Q: What surface does this minibinder cover on its target, the head-tail connector protein from Acidaminococcus?

The target sequence is: MELKDFKNYLHIDDDLTDDDALIQDLMKAAREYIENSTGKAWTENDGSSLMVTCAKLLVNHWYSDRTLVSKSNVQEFNHSITSMLRLIEMSDAYPEKAVNGT

The 93-residue starting binder is: SNLITYDELKSKVDDLLSKVPGINPRYKELIYEFAELIHSYMVAADDYRYDPRLYRFYGTLFDAFIIVLIEALKQVGVDPDDADELGDILRAQ

The predicted pose of the binder on its target:
């Protein structure tokens, strides 16, 4: 999970670093959210497109100014993320999150 | 613009899935759900093409869900070249 790839997704130039720490925090939060919601371990191997795409959508949503979208658009986004998380949860391409129960 | 219909998209997905035996029915159901969502986002992006905020919102979801659909098709055993071709068709919309 590379900061440069997420900045590119957000249309932020590499040399504009004001928000790098924020974006890295959001990337960590997205990974944890996906792992906790799906029970799958974060994987950047072959077939990682689902997890990476889900993380990019989450970071883009959390980073963007939410005054740009309505409450109904937020609900549509939440539904879309939930559907994507179900697909990741059911996928055989990702290892189960190890250990301590859930 | 002349957008692909949901029936055309569903038919393309049906064709790809028909070539693969033994797909988990629940996973297959999610694949069809994703096709429906992709189509709805495509229509919404087109409907709001003159509103930069909504166009970007629905366009972002459309692009992301194409990636997810194509990956899901490959994971169940659809020929990667055939799945990628569908992705190209959708991106051309």
């Amino acid at each position: 999970m590379e900061l440069k790839d997420f900045k590119n997704y957000l249309h932020i130039d590499d040399d504009l670093t004001d928000d790098d720490a924020l974006i890295q925090d959001l990337m960590k939060a997205a990974r944890e959210y996906i792992e906790n919601s799906t029970g799958k371990a974060w994987t950047e191997n072959d077939g990682s497109s689902l997890m990476v795409t889900c993380a990019k959508l989450l970071v883009n949503h959390w980073y963007s100014d939410r005054t740009l979208v309505s409450k109904s658009n937020v609900q549509e986004f939440n539904h879309s993320i939930t559907s994507m998380l179900r697909l990741i949860e059911m996928s055989d391409a990702y290892p189960e999150k190890a250990v301590n129960g859930t | 613009s002349n957008l692909i219909t949901y029936d055309e998209l569903k038919s393309k997905v049906d064709d790809l899935l028909s070539k693969v035996p033994g797909i988990n029915p629940r996973y297959k159901e999610l694949i069809y759900e994703f096709a429906e969502l992709i189509h709805s986002y495509m229509v919404a992006a087109d409907d709001y093409r003159y509103d930069p905020r909504l166009y970007r919102f629905y366009g972002t979801l459309f692009d992301a869900f194409i990636i997810v659909l194509i990956e899901a098709l490959k994971q169940v055993g659809v020929d990667p070249d055939d799945a990628d071709e569908l992705g190209d068709i959708l991106r051309a919309q």

A: A largely helical surface, including the target's stretches from G47 to L57 and from L68 to S91, which faces the binder's second and third helices. All structures and outcomes here are computed, not measured. Each variant is made from, and compared with, the best design so far, called the template.

Q: Binder F57, in helix 3, rests against target V69, N73 and F77. Does the F57L variant bind more tightly than the template?

A: No, it is predicted to bind far less tightly. No reliable bound arrangement emerges, which suggests that leucine cannot replace the ring's broad surface.

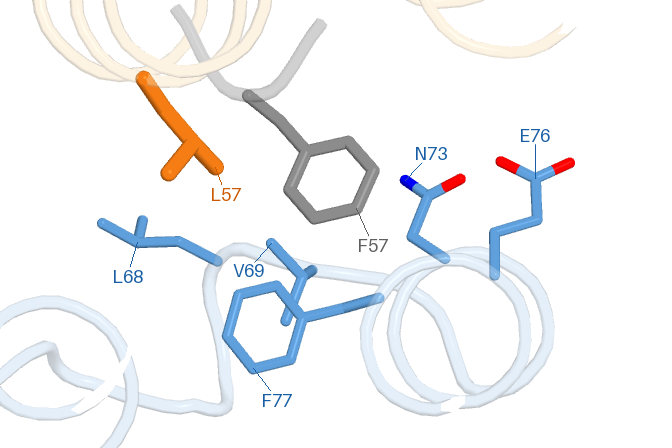
F57L is shown near target V69, N73 and F77, with the old side chain gray, the new one orange and target residues blue. Here and below, any dashes link polar atoms that lie close in one sampled model; the description keeps to bonds found in a majority of the models.

Q: In helix 2, binder F34 lies on target S83, M84 and L87. Is F34E likely to harm binding?

A: Yes, likely very harmful. The binder cannot be placed with confidence, probably because burying a charge against methionine and leucine is costly.

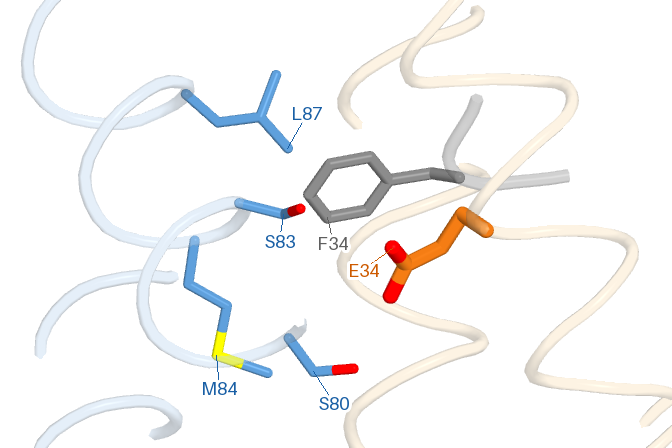
F34E is shown with target S80, S83, M84 and L87.

Q: In helix 3, binder L54 grazes target N73, and binder F65 sits on target S80 and M84. Do L54E and F65M together make a better binder?

A: Yes, a far better one by prediction, and this becomes the template. E54 hydrogen-bonds to target N73, M65 only brushes the old ring's partners, and binder Y41 gains a bond to the target's E76 backbone. The new polar contacts or methionine's flexibility may help, but neither change can be credited alone.

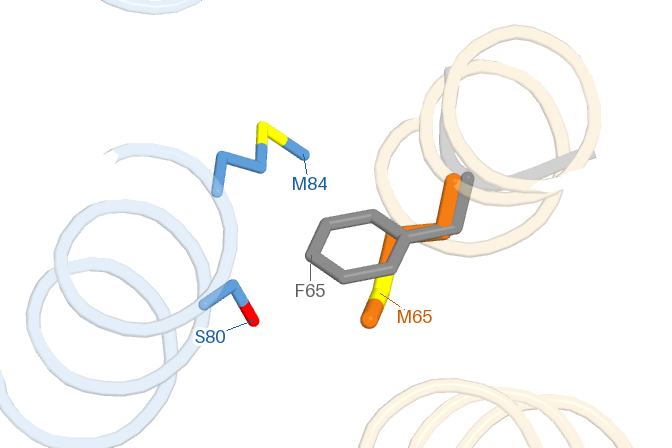
F65M is shown with target S80 and M84.

Q: Binder I67, in helix 3, leans on target T53. Does I67T tighten binding?

A: No, predicted binding is weaker. Threonine hardly reaches that residue, and binder E71 loses a hydrogen bond to target S49. Isoleucine's larger nonpolar surface seems useful here.

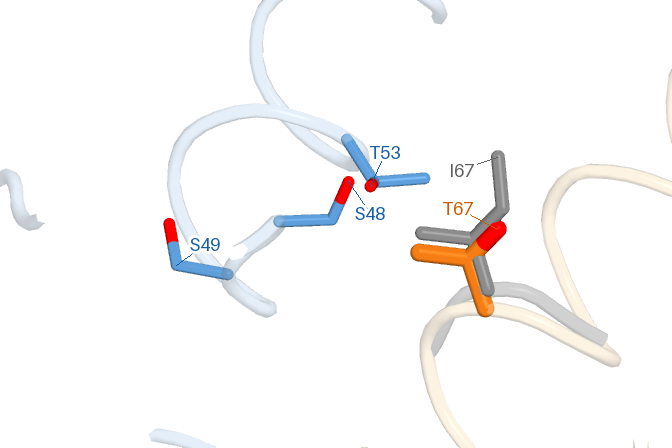
I67T is shown with target S48, S49 and T53.

Q: Further along helix 3, binder Q75 hydrogen-bonds to target S91 and Y94 and lies against A93 and Y94. Is Q75V likely to be harmful?

A: Yes, severely so in the prediction, which finds no convincing complex. Valine's short, nonpolar side chain cannot make those bonds, a plausible cause.

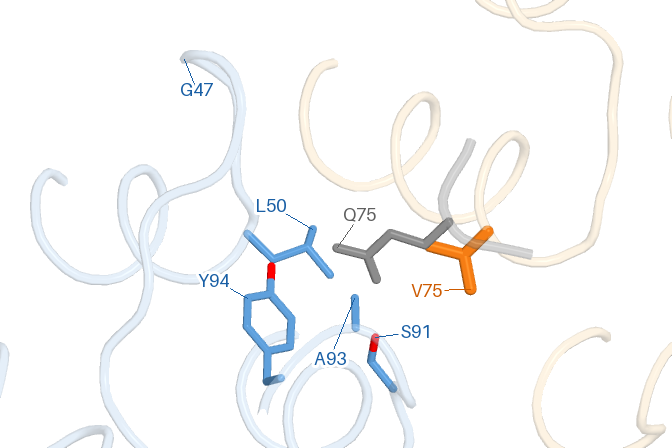
Q75V is shown with target S91, A93 and Y94.

Q: A turn earlier, binder E71 contacts target G47 and L50 and hydrogen-bonds to S49. Does E71N improve the binder?

A: No, it is predicted to be far worse, with no dependable placement on the target. Asparagine is shorter and uncharged, so reach, charge or both may matter.

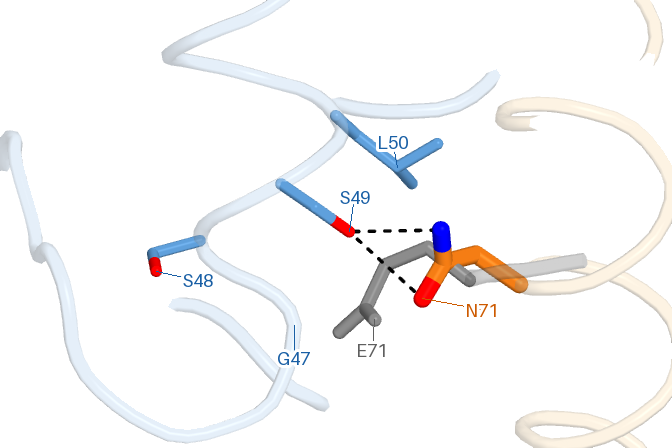
E71N is shown with target G47, S49 and L50.

Q: E71Q keeps the length of the glutamate that meets target G47, S49 and L50. Does this variant bind more tightly?

A: No, less tightly as modelled, though the drop is milder than with asparagine. Of those target contacts, Q71 keeps only L50. Length apparently does part of the job, while the carboxylate may be the better partner for the serine's hydroxyl.

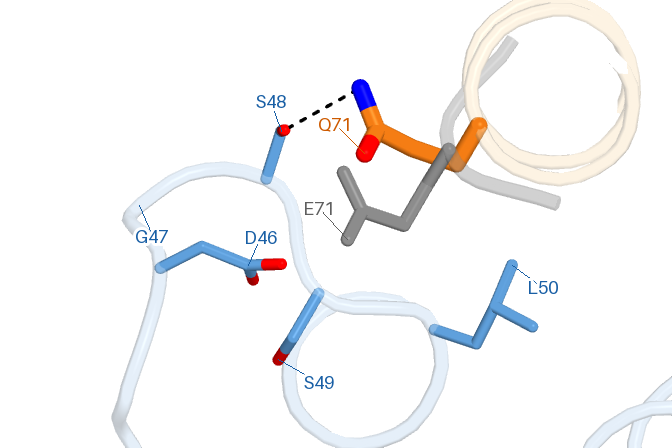
E71Q is shown with target G47, S49 and L50.

Q: Is Q75D likely to hurt, given the glutamine's bonds to target S91 and Y94?

A: Yes, a large loss is expected. D75 still bonds to target S91 but loses A93 and Y94, and binder E71 lets go of target S49. Polarity alone seems insufficient without glutamine's reach or its hydrogen-donating amide.

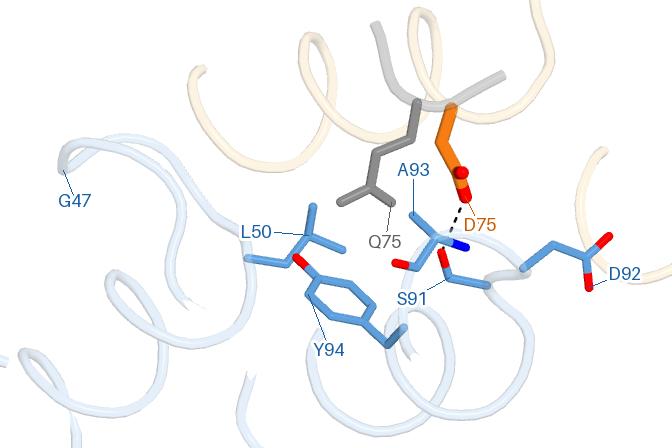
Q75D is shown with target S91, D92, A93 and Y94.

Q: Binder V68, in helix 3, nestles against target L50, T53 and M84. Does V68A make a better binder?

A: Yes, it is predicted to, and the template now carries it. A68 lightly touches target L50, M84 and L87. Binder L30 gains contact with target L87, and binder E33 bonds to target H79 and S83, although the bond from binder E71 to target S49 drops out. A smaller side chain may let the helices settle more comfortably.

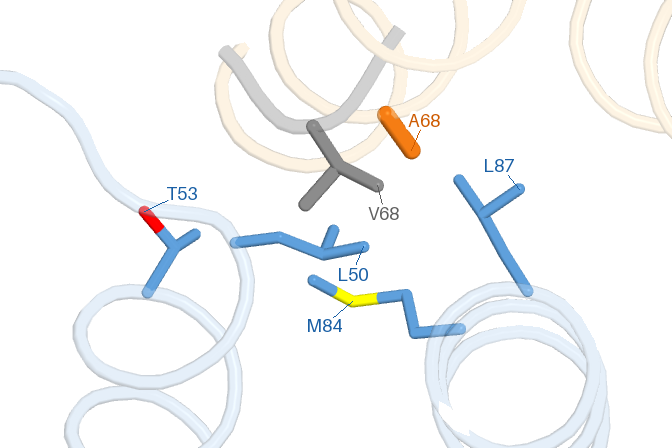
V68A is shown with target L50, T53, M84 and L87.

Q: Binder M65 now rests on target S80 and M84. Does the M65A variant bind more tightly?

A: No, about as tightly in the prediction, so methionine stays. Alanine just skims target M84, and binder Y41 loses its contacts with target E76 and S80. New packing by binder Y27, F34 and F57 may compensate.

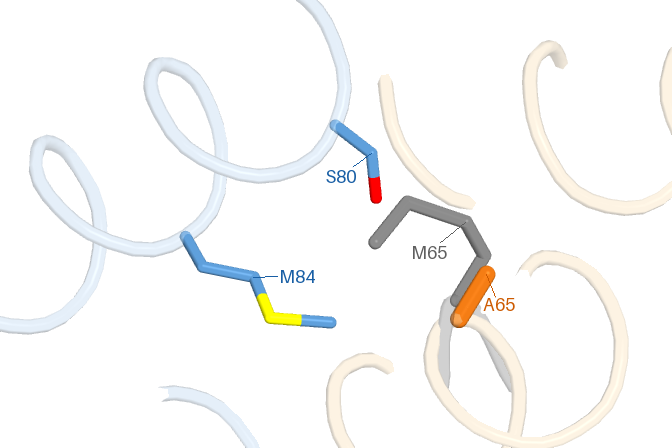
M65A is shown with target S80 and M84.

Q: Binder F34 currently contacts target S83 and L87. Is F34A likely to be harmful?

A: No, likely beneficial, and it joins the template. Alanine makes only faint contact with those residues, and binder E33 loses its two bonds. However, binder Y27 gains a bond to the target's L87 backbone and contact with S91, while binder F57 meets target E76. Less bulk may improve the seating, which suggests that glutamate's problem here is its charge rather than the missing ring.

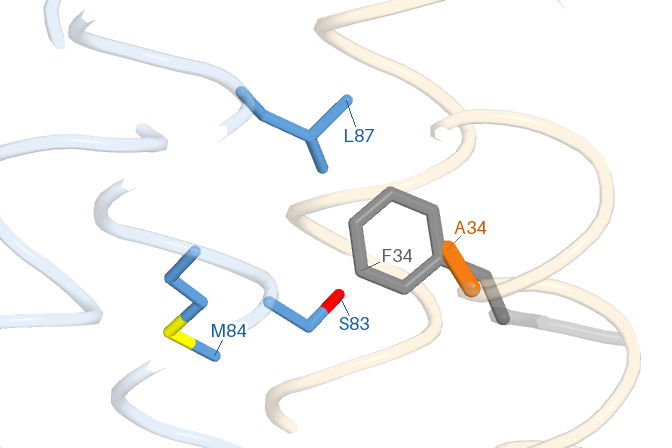
F34A is shown with target S83, M84 and L87.

Q: Binder E54 hydrogen-bonds to target N73. Does E54K make a better binder?

A: No, a worse one by prediction. Lysine finds no lasting partner, although binder Y58 gains a bond to target E76. The target's asparagine seems to suit an acceptor such as glutamate, and lysine's side chain can only donate.

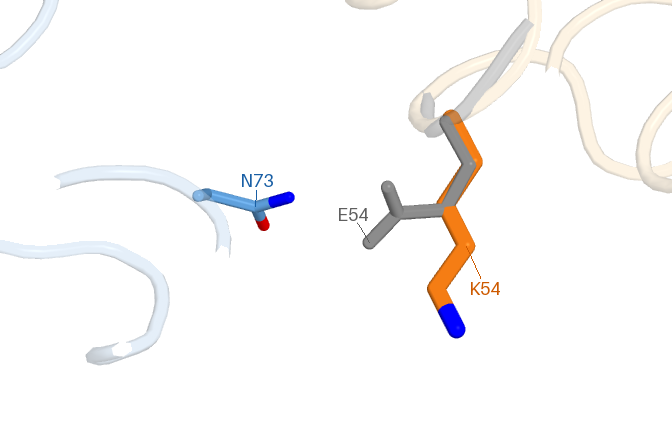
E54K is shown with target N73.

Q: Binder L37, in helix 2, lies against target H79. Does L37S tighten binding?

A: No, computed binding is about the same, and the template keeps leucine. Serine hydrogen-bonds to that histidine, and binder R53 bonds to the target's L68 backbone. Polar contacts appear to offset the lost packing.

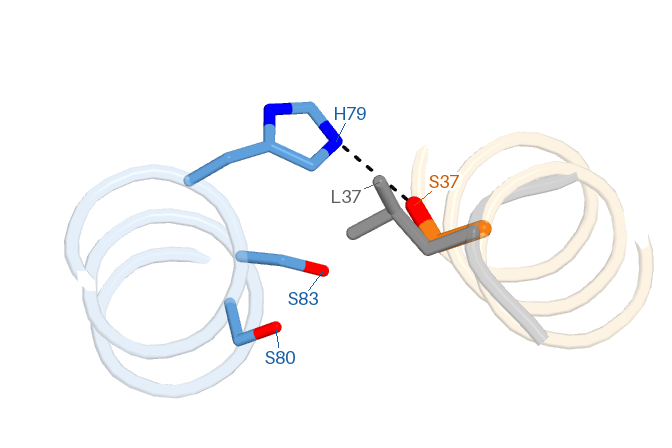
L37S is shown with target H79, S80 and S83.

Q: Binder I31 in helix 2 grazes target L87, and binder A64 in helix 3 sits on target L57. Are I31W and A64F together likely to be harmful?

A: Yes, likely very harmful. W31 presses on target L87, and F64 spreads across target Y9, T53, K56 and L57, but binder Y27 loses its hold on target L87 and S91. The added bulk may displace useful contacts, though the blame cannot be divided between the changes.

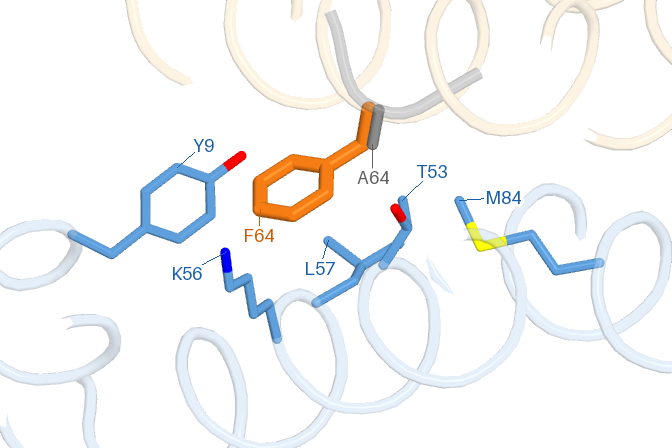
A64F is shown with target Y9, T53, K56 and L57.

Q: Binder A68 now tucks against target M84. Does A68K improve the binder?

A: No, it is predicted to be far worse, and no trustworthy complex results. A long, charged side chain probably fits badly in a nonpolar spot where even valine does less well than alanine.

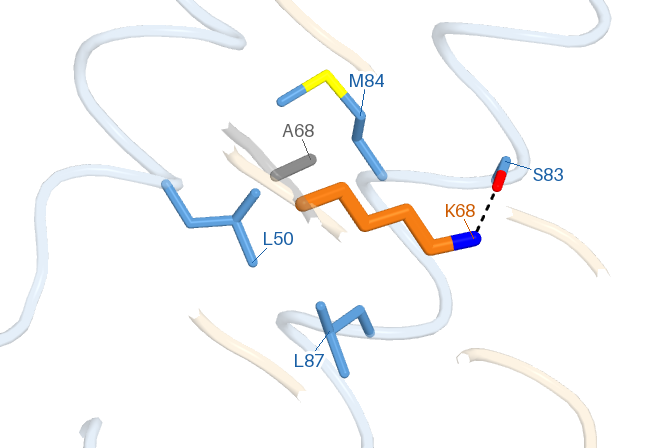
A68K is shown with target L50, M84 and L87.

Q: Binder T60, in helix 3, only brushes target Y9, L57 and N60. Does the T60I variant bind more tightly?

A: No, about as tightly as modelled, so threonine stays. Isoleucine touches the same residues just as lightly, which may be why its different chemistry matters little.

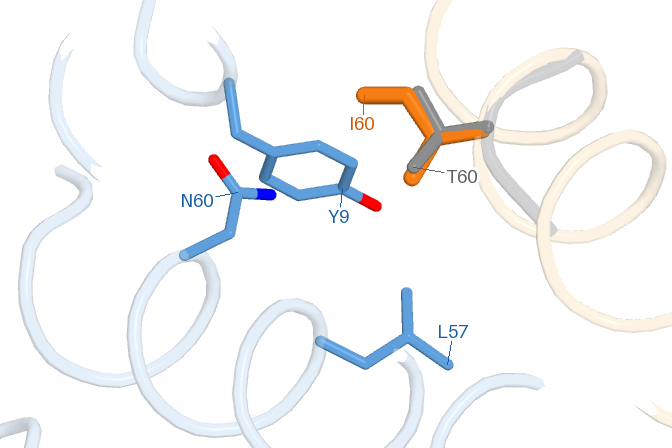
T60I is shown with target Y9, L57 and N60.

Q: Binder L30, in helix 2, covers target R86, L87 and M90, while binder Q75 now bonds to target S91, Y94 and the G47 backbone. Are L30F and Q75M together likely to hurt binding?

A: Yes, likely harmful. F30 lies on target S83 and L87, and M75 meets target L87 and S91 without glutamine's hydrogen bonds. Losing those would fit the other results at position 75, but neither change is tested alone.

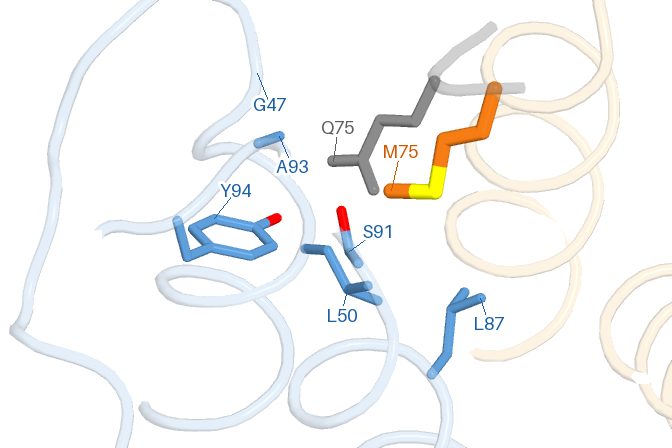
Q75M is shown with target G47, L87, S91 and Y94.

Q: Binder Y58, in helix 3, has only slight contact with target N73 and E76 in this template. Does Y58N make a better binder?

A: No, a worse one is predicted. N58 still skims target N73, but binder E54 and F57 both lose their contacts with it, and binder L30 loses target L87. The ring may help hold its neighbours in place.

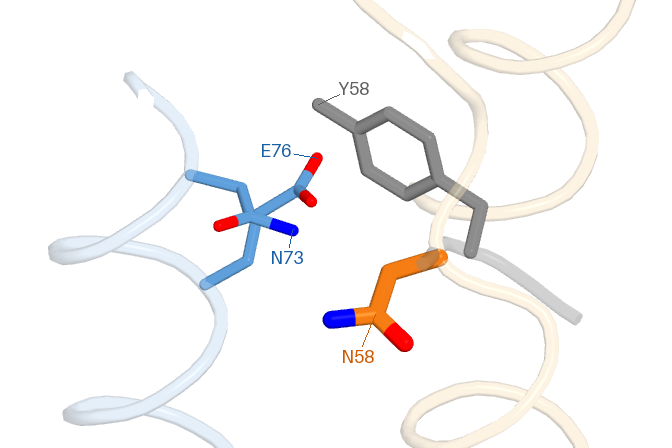
Y58N is shown with target N73 and E76.

Q: Which design comes out best overall?

A: The one carrying F34A, L54E, F65M and V68A. It is predicted to bind far better than the start, with a confidently modelled interface.

Its sequence is: SNLITYDELKSKVDDLLSKVPGINPRYKELIYEAAELIHSYMVAADDYRYDPREYRFYGTLFDAMIIALIEALKQVGVDPDDADELGDILRAQ

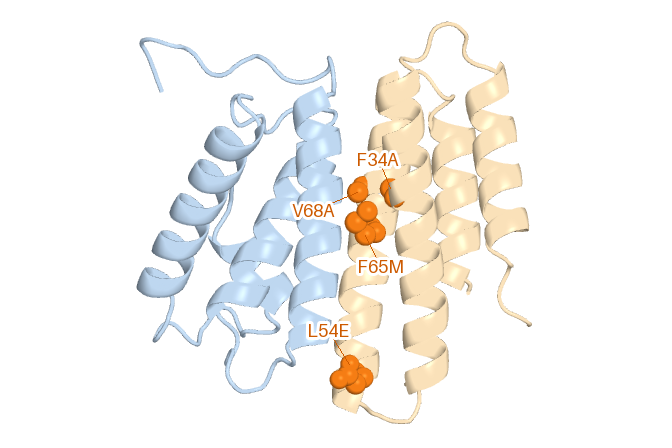
The whole final complex is shown with the target pale blue, the binder pale orange and the side chains that differ from the start as orange spheres.

Q: What does this target want from a binder?

A: The predictions favor polar side chains with enough reach at both ends of helix 3's contact face. At one end, binder Q75 bonds to target S91, Y94 and the G47 backbone, and binder E71 meets target S49 and L50. At the other, binder E54 bonds to target N73.

They also favor aromatic rings at binder positions 57 and 58, and isoleucine at 67 against target T53. From helix 2, binder Y27 and L30 cover target L87 and M90, though neither is changed on its own. Facing the target's nonpolar M84 and L87 patch, small alanines do best at binder positions 34 and 68. Binder positions 37, 60 and 65 tolerate serine, isoleucine and alanine respectively.

In the binder, the predictions argue against charge at 34 or 68, lysine at 54, shorter or nonpolar replacements at 75, neutral amides at 71, and large rings at 31 and 64 together.